# Mutating a minibinder against a TIGR01244 family phosphatase

The target is a TIGR01244 family phosphatase from Pseudomonadota, possibly one domain of a larger protein.

Target sequence: MDIRRLTATLSVAPQVQAEDMAELAALGFKTVICNRPDGEDAGQPSADAVRDAALAAGLAYHHQPVISGGVTEDDGVAFGELMSQVEKPVLAYCRTGTRCTALWAISQAESQPAQDILDTALEAGYQLEGLRPLLQRRAGR

The starting binder is a helical, 79-residue protein: SIKEEVEEIYLEYYEENKDELSEEMLKRIYEVVMEMLEKYEKAGYSDERMYKMMEENILNLFAAANRGGFENLVDILFN

Here is the predicted structure of the unmutated complex.
């Protein structure tokens, strides 16, 4: 597993496997969020298979899919709302972790400066510079 | 059609930006817009939802083209 810490309460990762859920629980995670729709790639485990393994390991599991090419501001807001409701710390995953990180970034745009959001993402290994105009527009709300 | 509506949004931004952006960049933006639309149609979204998503994404693609980070935004969107 390639776990990338964004904040004290949120880490992101590329696609995880059902077999990884016991390790996530042992690491202290409480919730898994999947931002990946089923059927994006051949050999991708279904959300239900990962959910079953997460629940067996004592983790909460939420499927909040966002299609590749389809991240919206509303999706980011929904991600932030889910984060406010779940037991932390959270592991969120998609194909590469980028989508999850972008959703988190959008969710933060009204509460911290865009540069701080971009710096946090970059520290975790995700360059989100292309989102700067979006983050700045949301900050002005 | 949804394609025509999306092309109208693109053309409005094209006219606003054609003096600041190269023809190569403008063509690249169009290609990305059409690729996104194809993905949305394949995913089975309603025309109304596709319009809202594309309106937002065209804005962001042109903003990134003008400010820098365009190819980074494309990578973000398709990852």
């Amino acid at each position: 597993m390639d776990i990338r810490r964004l904040t004290a309460t949120l880490s992101v990762a590329p696609q995880v496997q059902a077999e990884d859920m016991a390790e996530l629980a042992a690491l202290g995670f409480k919730t898994v969020i999947c931002n990946r729709p089923d059927g994006e790639d051949a050999g991708q485990p279904s959300a239900d298979a990962v959910r079953d393994a997460a629940l067996a390991a004592g983790l909460a599991y939420h499927h909040q899919p966002v299609i590749s090419g389809g991240v919206t501001e509303d999706d980011g807001v929904a991600f932030g709302e889910l984060m406010s409701q779940v037991e932390k710390p959270v592991l969120a995953y998609c194909r590469t972790g980028t989508r999850c990180t972008a959703l988190w970034a959008i969710s933060q745009a009204e509460s911290q400066p865009a540069q701080d959001i971009l710096d946090t993402a970059l520290e975790a290994g995700y360059q989100l510079e292309g989102l700067r105009p979006l983050l700045q527009r949301r900050a002005g709300r | 059609s949804i394609k025509e509506e999306v092309e109208e949004i693109y053309l409005e931004y094209y006219e606003e930006n054609k003096d600041e952006l190269s023809e190569e960049m403008l063509k690249r933006i169009y290609e990305v817009v059409m690729e996104m639309l194809e993905k949305y149609e394949k995913a089975g979204y309603s025309d109304e939802r596709m319009y809202k998503m594309m309106e937002e994404n065209i804005l962001n693609l042109f903003a990134a083209a003008n400010r820098g980070g365009f190819e980074n935004l494309v990578d973000i969107l398709f990852n």

The site spans the target's Ile67–Glu73 stretch, its Arg95–Ala102 segment, and the loop and helix from Gln127 to Arg137. All structures and binding changes here come from computational prediction, not experiment. Each candidate is compared with the working design, the best so far. Residues belong to the binder unless marked as the target's.

## Arginine in place of Lys39, aspartate in place of Asn72

Lys39 grazes target Ser68, while Asn72 hydrogen-bonds to the backbone of target Gln127, Glu129 and Gly130. The pair is predicted to be severely damaging. Arg39 gains a hydrogen bond to target Ser68, but Asp72 loses the backbone bonds. Aspartate lacks asparagine's amide donor, making it the likelier cause.

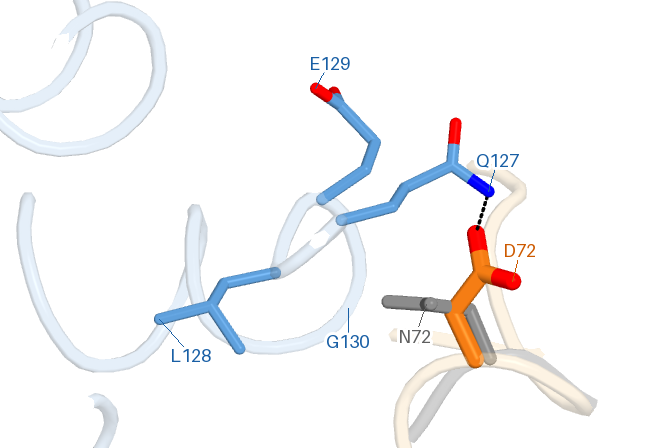
Aspartate in place of Asn72 near target Gln127–Gly130, with the old side chain gray, the new one orange and target residues blue. In every panel, a dashed line is a polar contact in that particular model; the text goes by what most predictions agree on, which may be fewer bonds.

## Isoleucine in place of Glu56

Glu56 lies against target Thr72 and Glu73, bonding to the latter's backbone despite their like charges. This mutation is predicted to be very harmful. Ile56 only brushes the target, suggesting that the hydrogen bond is worth more than relief from repulsion.

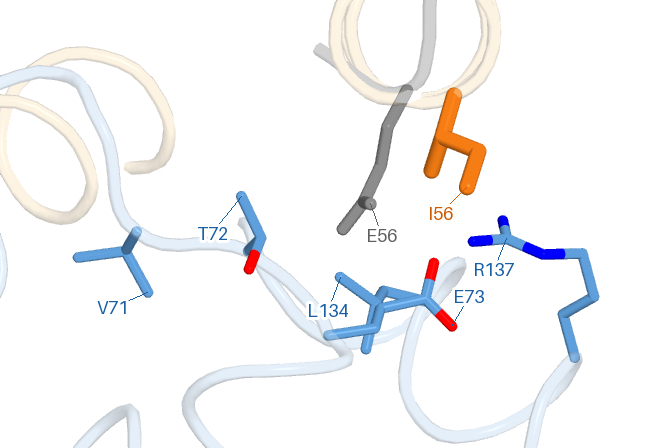
Isoleucine in place of Glu56, with target Thr72 and Glu73.

## Serine in place of Leu73

Leu73, in helix 4, rests on target Gly130. Serine is predicted to be highly damaging, and the binder's placement becomes uncertain. A small polar group probably cannot cover the surface that glycine leaves open.

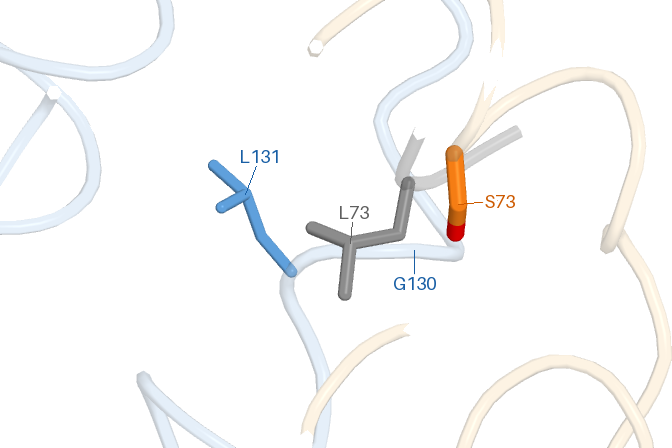
Serine in place of Leu73, with target Gly130 and Leu131.

## Isoleucine in place of Met36, arginine in place of Lys39, glutamate in place of Lys42

In helix 2, Met36 and Lys39 skim target Gly69 and Ser68, respectively; Lys42 makes no lasting contact. The combination is predicted to be advantageous and becomes the working design. Arg39 bonds to both the side chain and backbone of target Ser68, although Tyr40 and Tyr45 lose contacts. The new bonds may explain the gain, but no mutation is isolated.

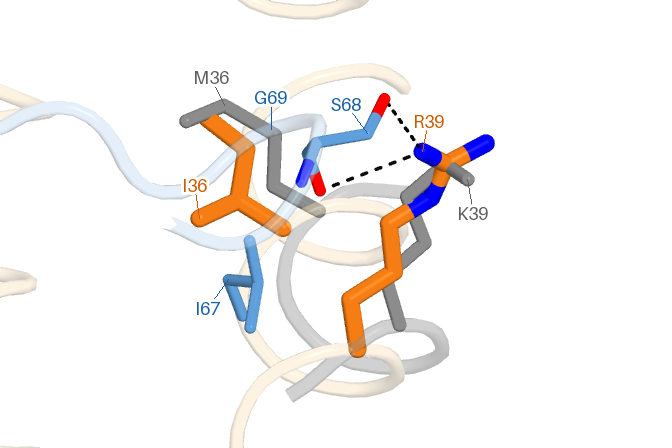
Arginine in place of Lys39 and isoleucine in place of Met36, with target Ile67–Gly69.

## Lysine in place of Gly69

The binder's Gly69, in helix 4, scarcely reaches target Gly130. Lysine is predicted to be helpful and is carried forward. It lies against target Glu129, which also gains a salt bridge from Arg67. Added packing or a steadier helix could account for the benefit.

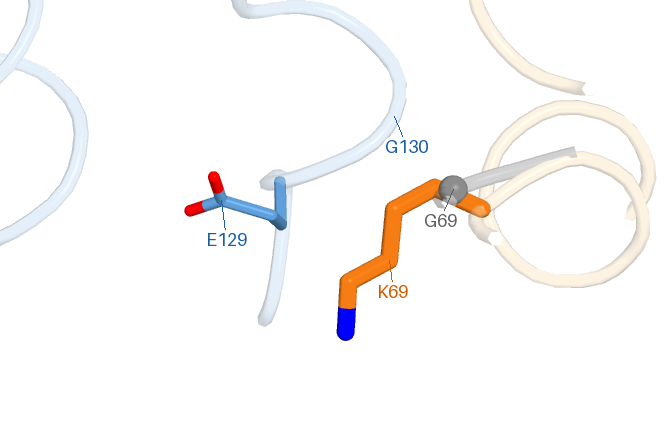
Lysine in place of binder Gly69, with target Glu129 and Gly130.

## Arginine in place of Ala63

Ala63, in helix 3, sits against target Pro133. The mutation is predicted to be strongly harmful. Arg63 keeps that contact but brings positive charge near target Arg137, and its bulk may also suit this close approach poorly.

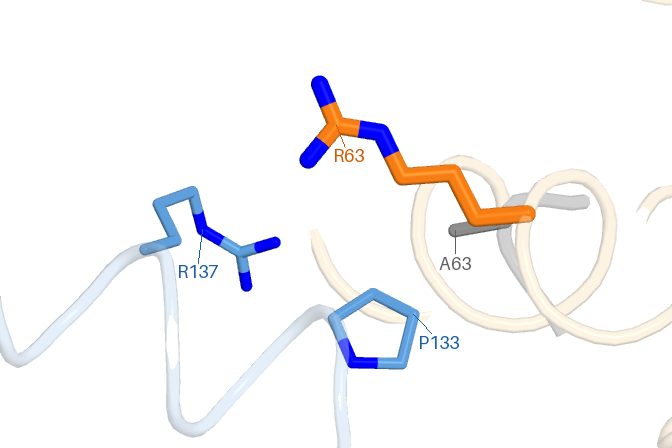
Arginine in place of Ala63, with target Pro133 and Arg137.

## Lysine in place of Glu7, glycine in place of Arg67

Glu7 has no stable target contact. Arg67 pairs with target Glu129 and touches target Pro133, close to the positive target Arg132. These mutations are predicted to be tolerated, without gain, and are not kept. Neither new residue engages the target, so the salt bridge appears dispensable.

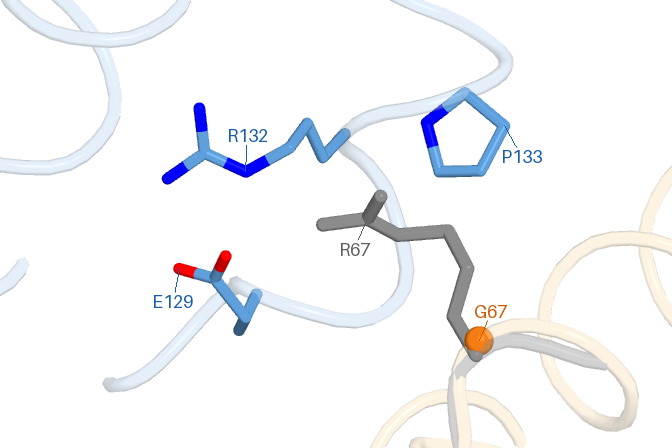
Glycine in place of Arg67, with target Glu129, Arg132 and Pro133.

## Valine in place of Ala63, arginine in place of Lys69

Ala63 meets target Pro133, and Lys69 meets target Glu129. Together, the mutations are predicted to be damaging. Both contacts persist, but Leu59 and Asn60 lose their packing on target Arg137 and Leu134, and the Arg67 salt bridge breaks. Valine may push helix 3 away, though Arg69 could contribute.

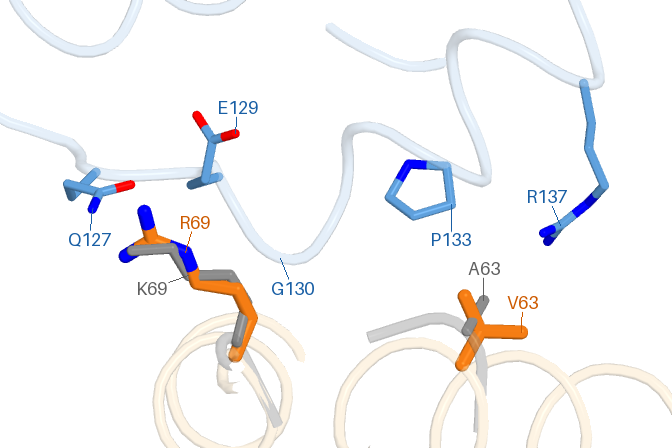
Arginine in place of Lys69 and valine in place of Ala63, with target Glu129 and Pro133.

## Leucine in place of Asn72

Asn72 still bonds to the target backbone at Gln127, Glu129 and Gly130. On its own, leucine is predicted to be harmful. It leans on target Glu129 but cannot form those bonds. As with aspartate, the missing amide is the probable problem.

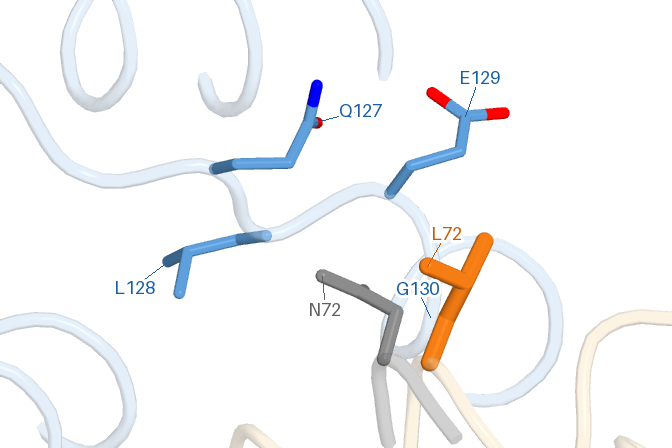
Leucine in place of Asn72, with target Gln127–Gly130.

## Lysine in place of Met50

Met50, in helix 3, makes no consistent target contact. The change is predicted to be harmless but is not adopted. Lys50 also stays off the interface, which likely explains the neutral result.

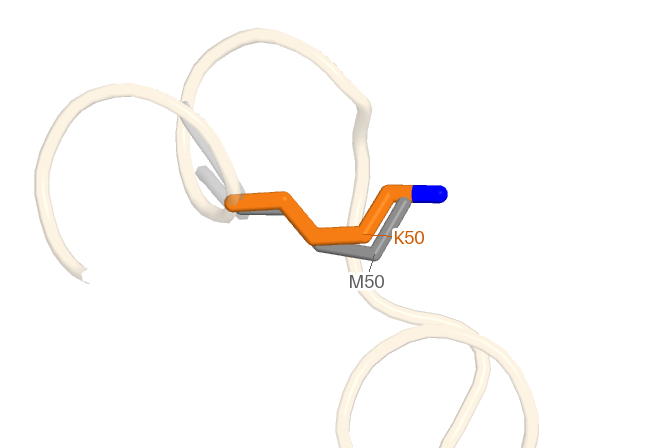
Lysine in place of Met50, with no target residue close enough to draw.

## Glutamate in place of Arg49, tyrosine in place of Glu56, glutamate in place of Ala63

Arg49 has no steady partner, Glu56 bonds to the backbone of target Glu73, and Ala63 touches target Pro133. This candidate is predicted to be severely damaging. Glu63 forms a salt bridge with target Arg137, but Tyr56 only grazes target Glu73. The new charge pair apparently cannot offset the lost bond and packing.

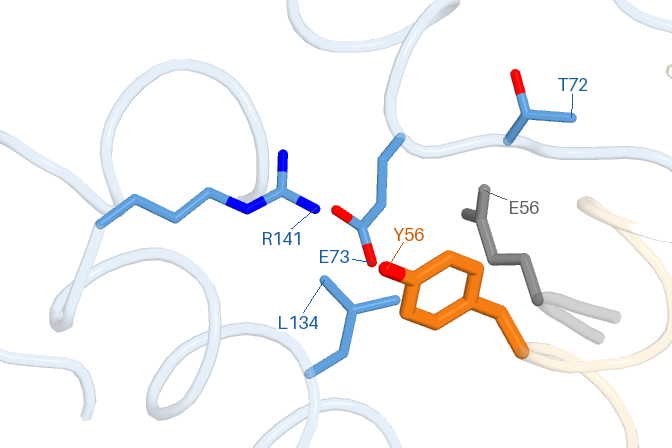
Tyrosine in place of Glu56, with target Thr72 and Glu73.

## Tyrosine in place of Leu59

Leu59 lies along target Arg137. Tyrosine is predicted to be harmful. It preserves that contact, and Arg67 even gains others, so the contacts do not explain the decline.

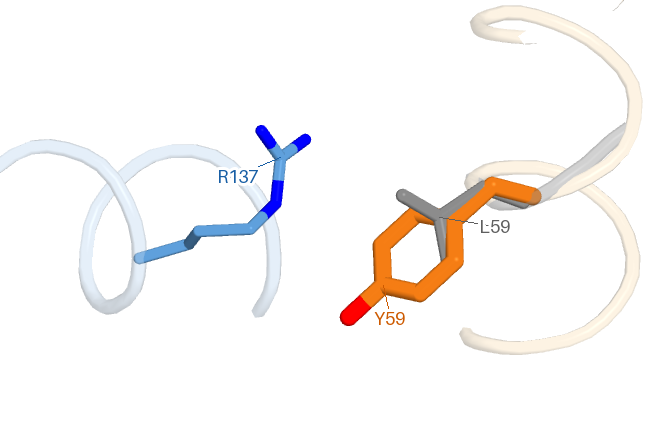
Tyrosine in place of Leu59, with target Arg137.

## Serine in place of Glu38, glutamate in place of Lys69

Glu38 is off the interface, while Lys69 rests on target Glu129. The pair is predicted to be tolerated, leaving the working design unchanged. Glu69 holds the same contact despite the like charge, and Lys52 gains a salt bridge to target Asp74. Packing or helix stability thus seems more important than charge at position 69.

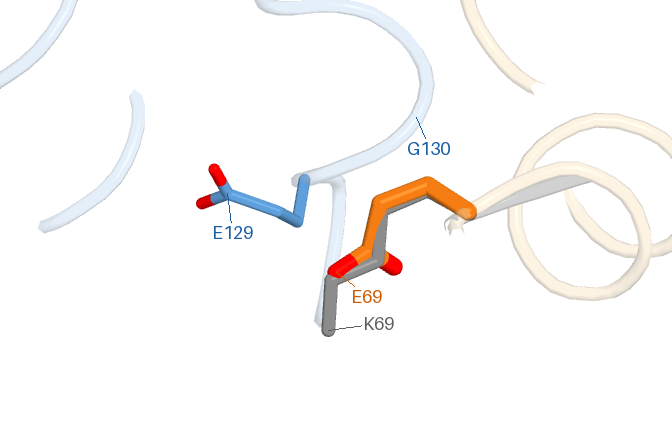
Glutamate in place of Lys69, with target Glu129 and Gly130.

## Arginine in place of Asn72, serine in place of Asn79

Asn72 bonds to the backbone of the target's Gln127–Gly130 turn. The terminal Asn79 bonds to target Arg95 and Thr96 and touches target Thr98. These mutations are predicted to be very harmful. Arg72 merely packs against target Glu129, and Ser79 bonds to the target through its own backbone alone. Losing either amide could be responsible.

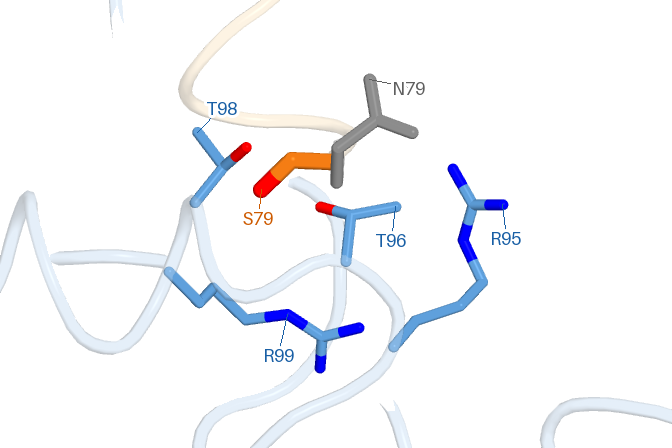
Serine in place of Asn79, with target Arg95, Thr96, Thr98 and Arg99.

## Histidine in place of Arg39, histidine in place of Ala64, valine in place of Asn79

Arg39 bonds to target Ser68, Ala64 skims target Gly130, and Asn79 engages target Arg95, Thr96 and Thr98. The set is predicted to be highly damaging, and no reliable binding position emerges. Disrupting two polar anchors is a plausible cause, but individual effects cannot be separated.

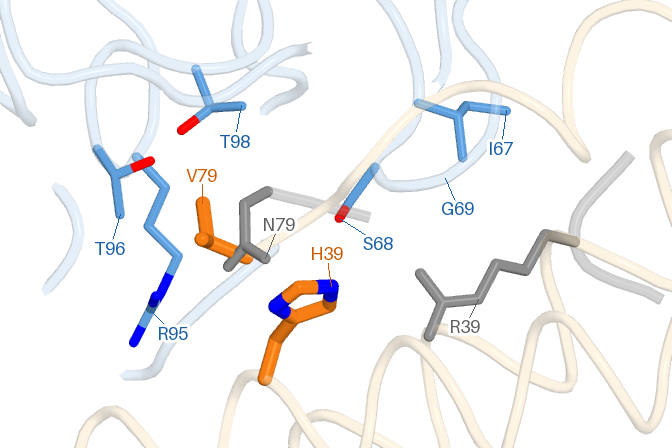
Valine in place of Asn79 and histidine in place of Arg39, with target Ser68, Arg95 and Thr96.

## Aspartate in place of Glu12

Glu12, in helix 1, has no regular target contact. Aspartate is predicted to be harmless, with no advantage, and is not retained. It keeps the charge and likewise stays clear of the target.

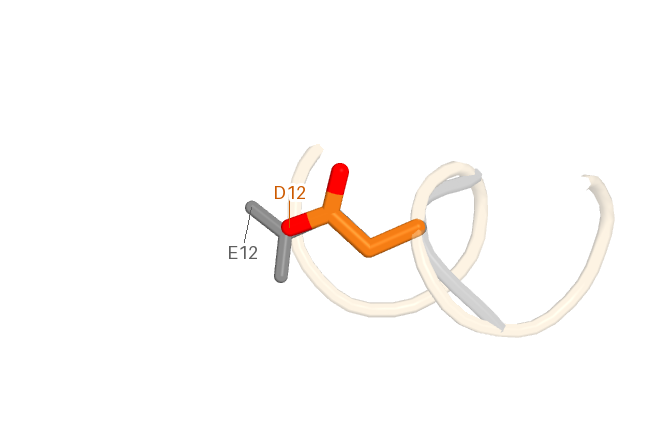
Aspartate in place of Glu12, with no target residue near enough to show.

## Leucine in place of Met25, glutamine in place of Asn57

Met25 lies outside the interface, and Asn57 just reaches target Val71. The pair is predicted to be advantageous and enters the working design. Gln57, one methylene longer, hydrogen-bonds to the backbone of target Val71. That reach is the likely benefit, although an indirect effect of Leu25 remains possible.

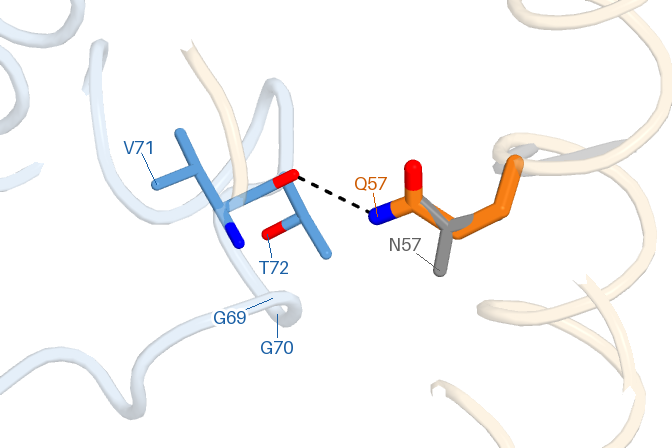
Glutamine in place of Asn57, with target Gly69–Thr72.

## Alanine in place of Ile76, histidine in place of Leu77

Ile76 nestles among target Thr98, Leu128 and Leu131. Leu77 touches target Gly69, and their backbones share a hydrogen bond. The mutations are predicted to be strongly harmful. His77 keeps these interactions and adds target Val71, whereas Ala76 hardly reaches its neighbours. The emptied hydrophobic patch is the likelier cause.

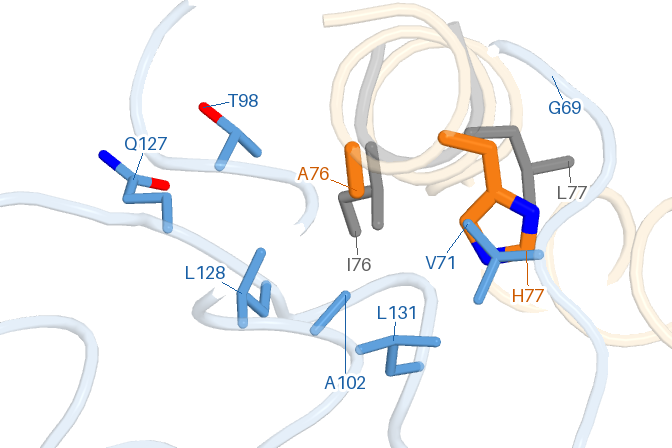
Histidine in place of Leu77 and alanine in place of Ile76, with target Gly69, Thr98, Leu128 and Leu131.

## Valine in place of Ala43, arginine in place of Asn60, leucine in place of Ala64

Ala43 contacts target Ile67, Asn60 touches target Leu134 and bonds to target Arg137, and Ala64 brushes target Gly130. This combination is predicted to be severely damaging. Arg60 pairs with target Glu73 but trades its bond to target Arg137 for a like-charge approach. Leu64 adds packing, while Val43 and Tyr40 lose their hold on target Ile67. The larger side chains may collectively unseat the binder.

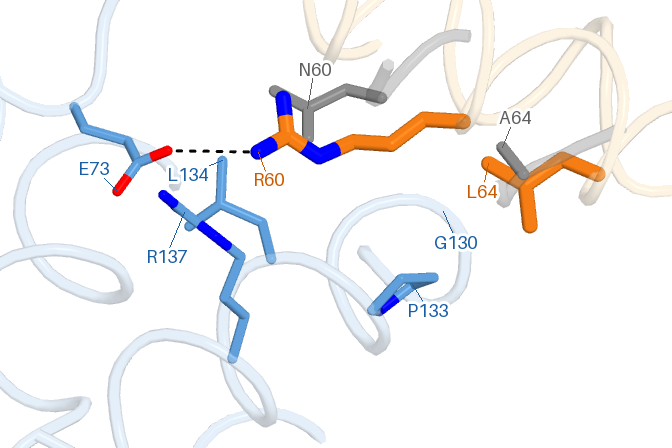
Arginine in place of Asn60 and leucine in place of Ala64, with target Glu73, Pro133, Leu134 and Arg137.

## The final design

The best design carries Leu25, Ile36, Arg39, Glu42, Gln57 and Lys69. It is predicted to bind far better than the start, with a confidently modelled interface.

Final sequence: SIKEEVEEIYLEYYEENKDELSEELLKRIYEVVMEILERYEEAGYSDERMYKMMEEQILNLFAAANRGKFENLVDILFN

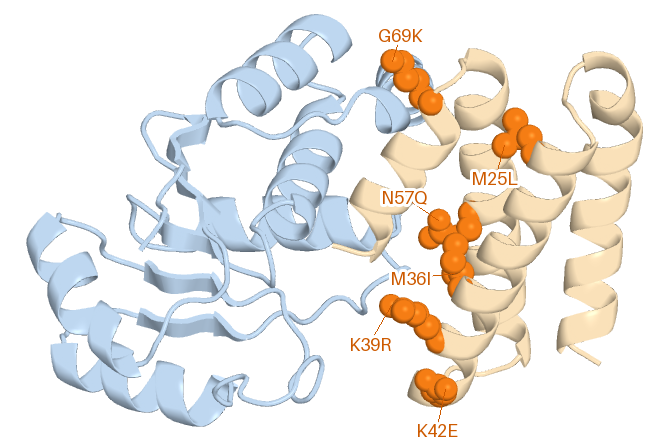
The final complex, with the target pale blue, the binder pale orange and side chains that differ from the start as orange spheres.

## What the target wants from a binder

The predictions favor polar side chains that reach the target's exposed backbone: Asn72 at target Gln127–Gly130 and Glu56 at target Glu73. Arg39 at target Ser68 and Gln57 at target Val71 fit this pattern, and Asn79 and Asn60 bond to target Arg95 and Arg137, though these were only changed alongside other positions.

They also favor aliphatic packing: Leu73 over target Gly130 and Leu131, Leu59 along target Arg137, and probably Ile76 among target Thr98, Leu128 and Leu131. Position 63 appears to need a small residue against target Pro133, while position 69 does better with a long side chain than with glycine, seemingly regardless of charge.

The predictions argue against trading backbone hydrogen bonds for hydrophobic contact, shrinking the helix 4 anchors, or adding bulk or positive charge near target Pro133 and Arg137. Gaining a salt bridge is no guarantee of better predicted binding.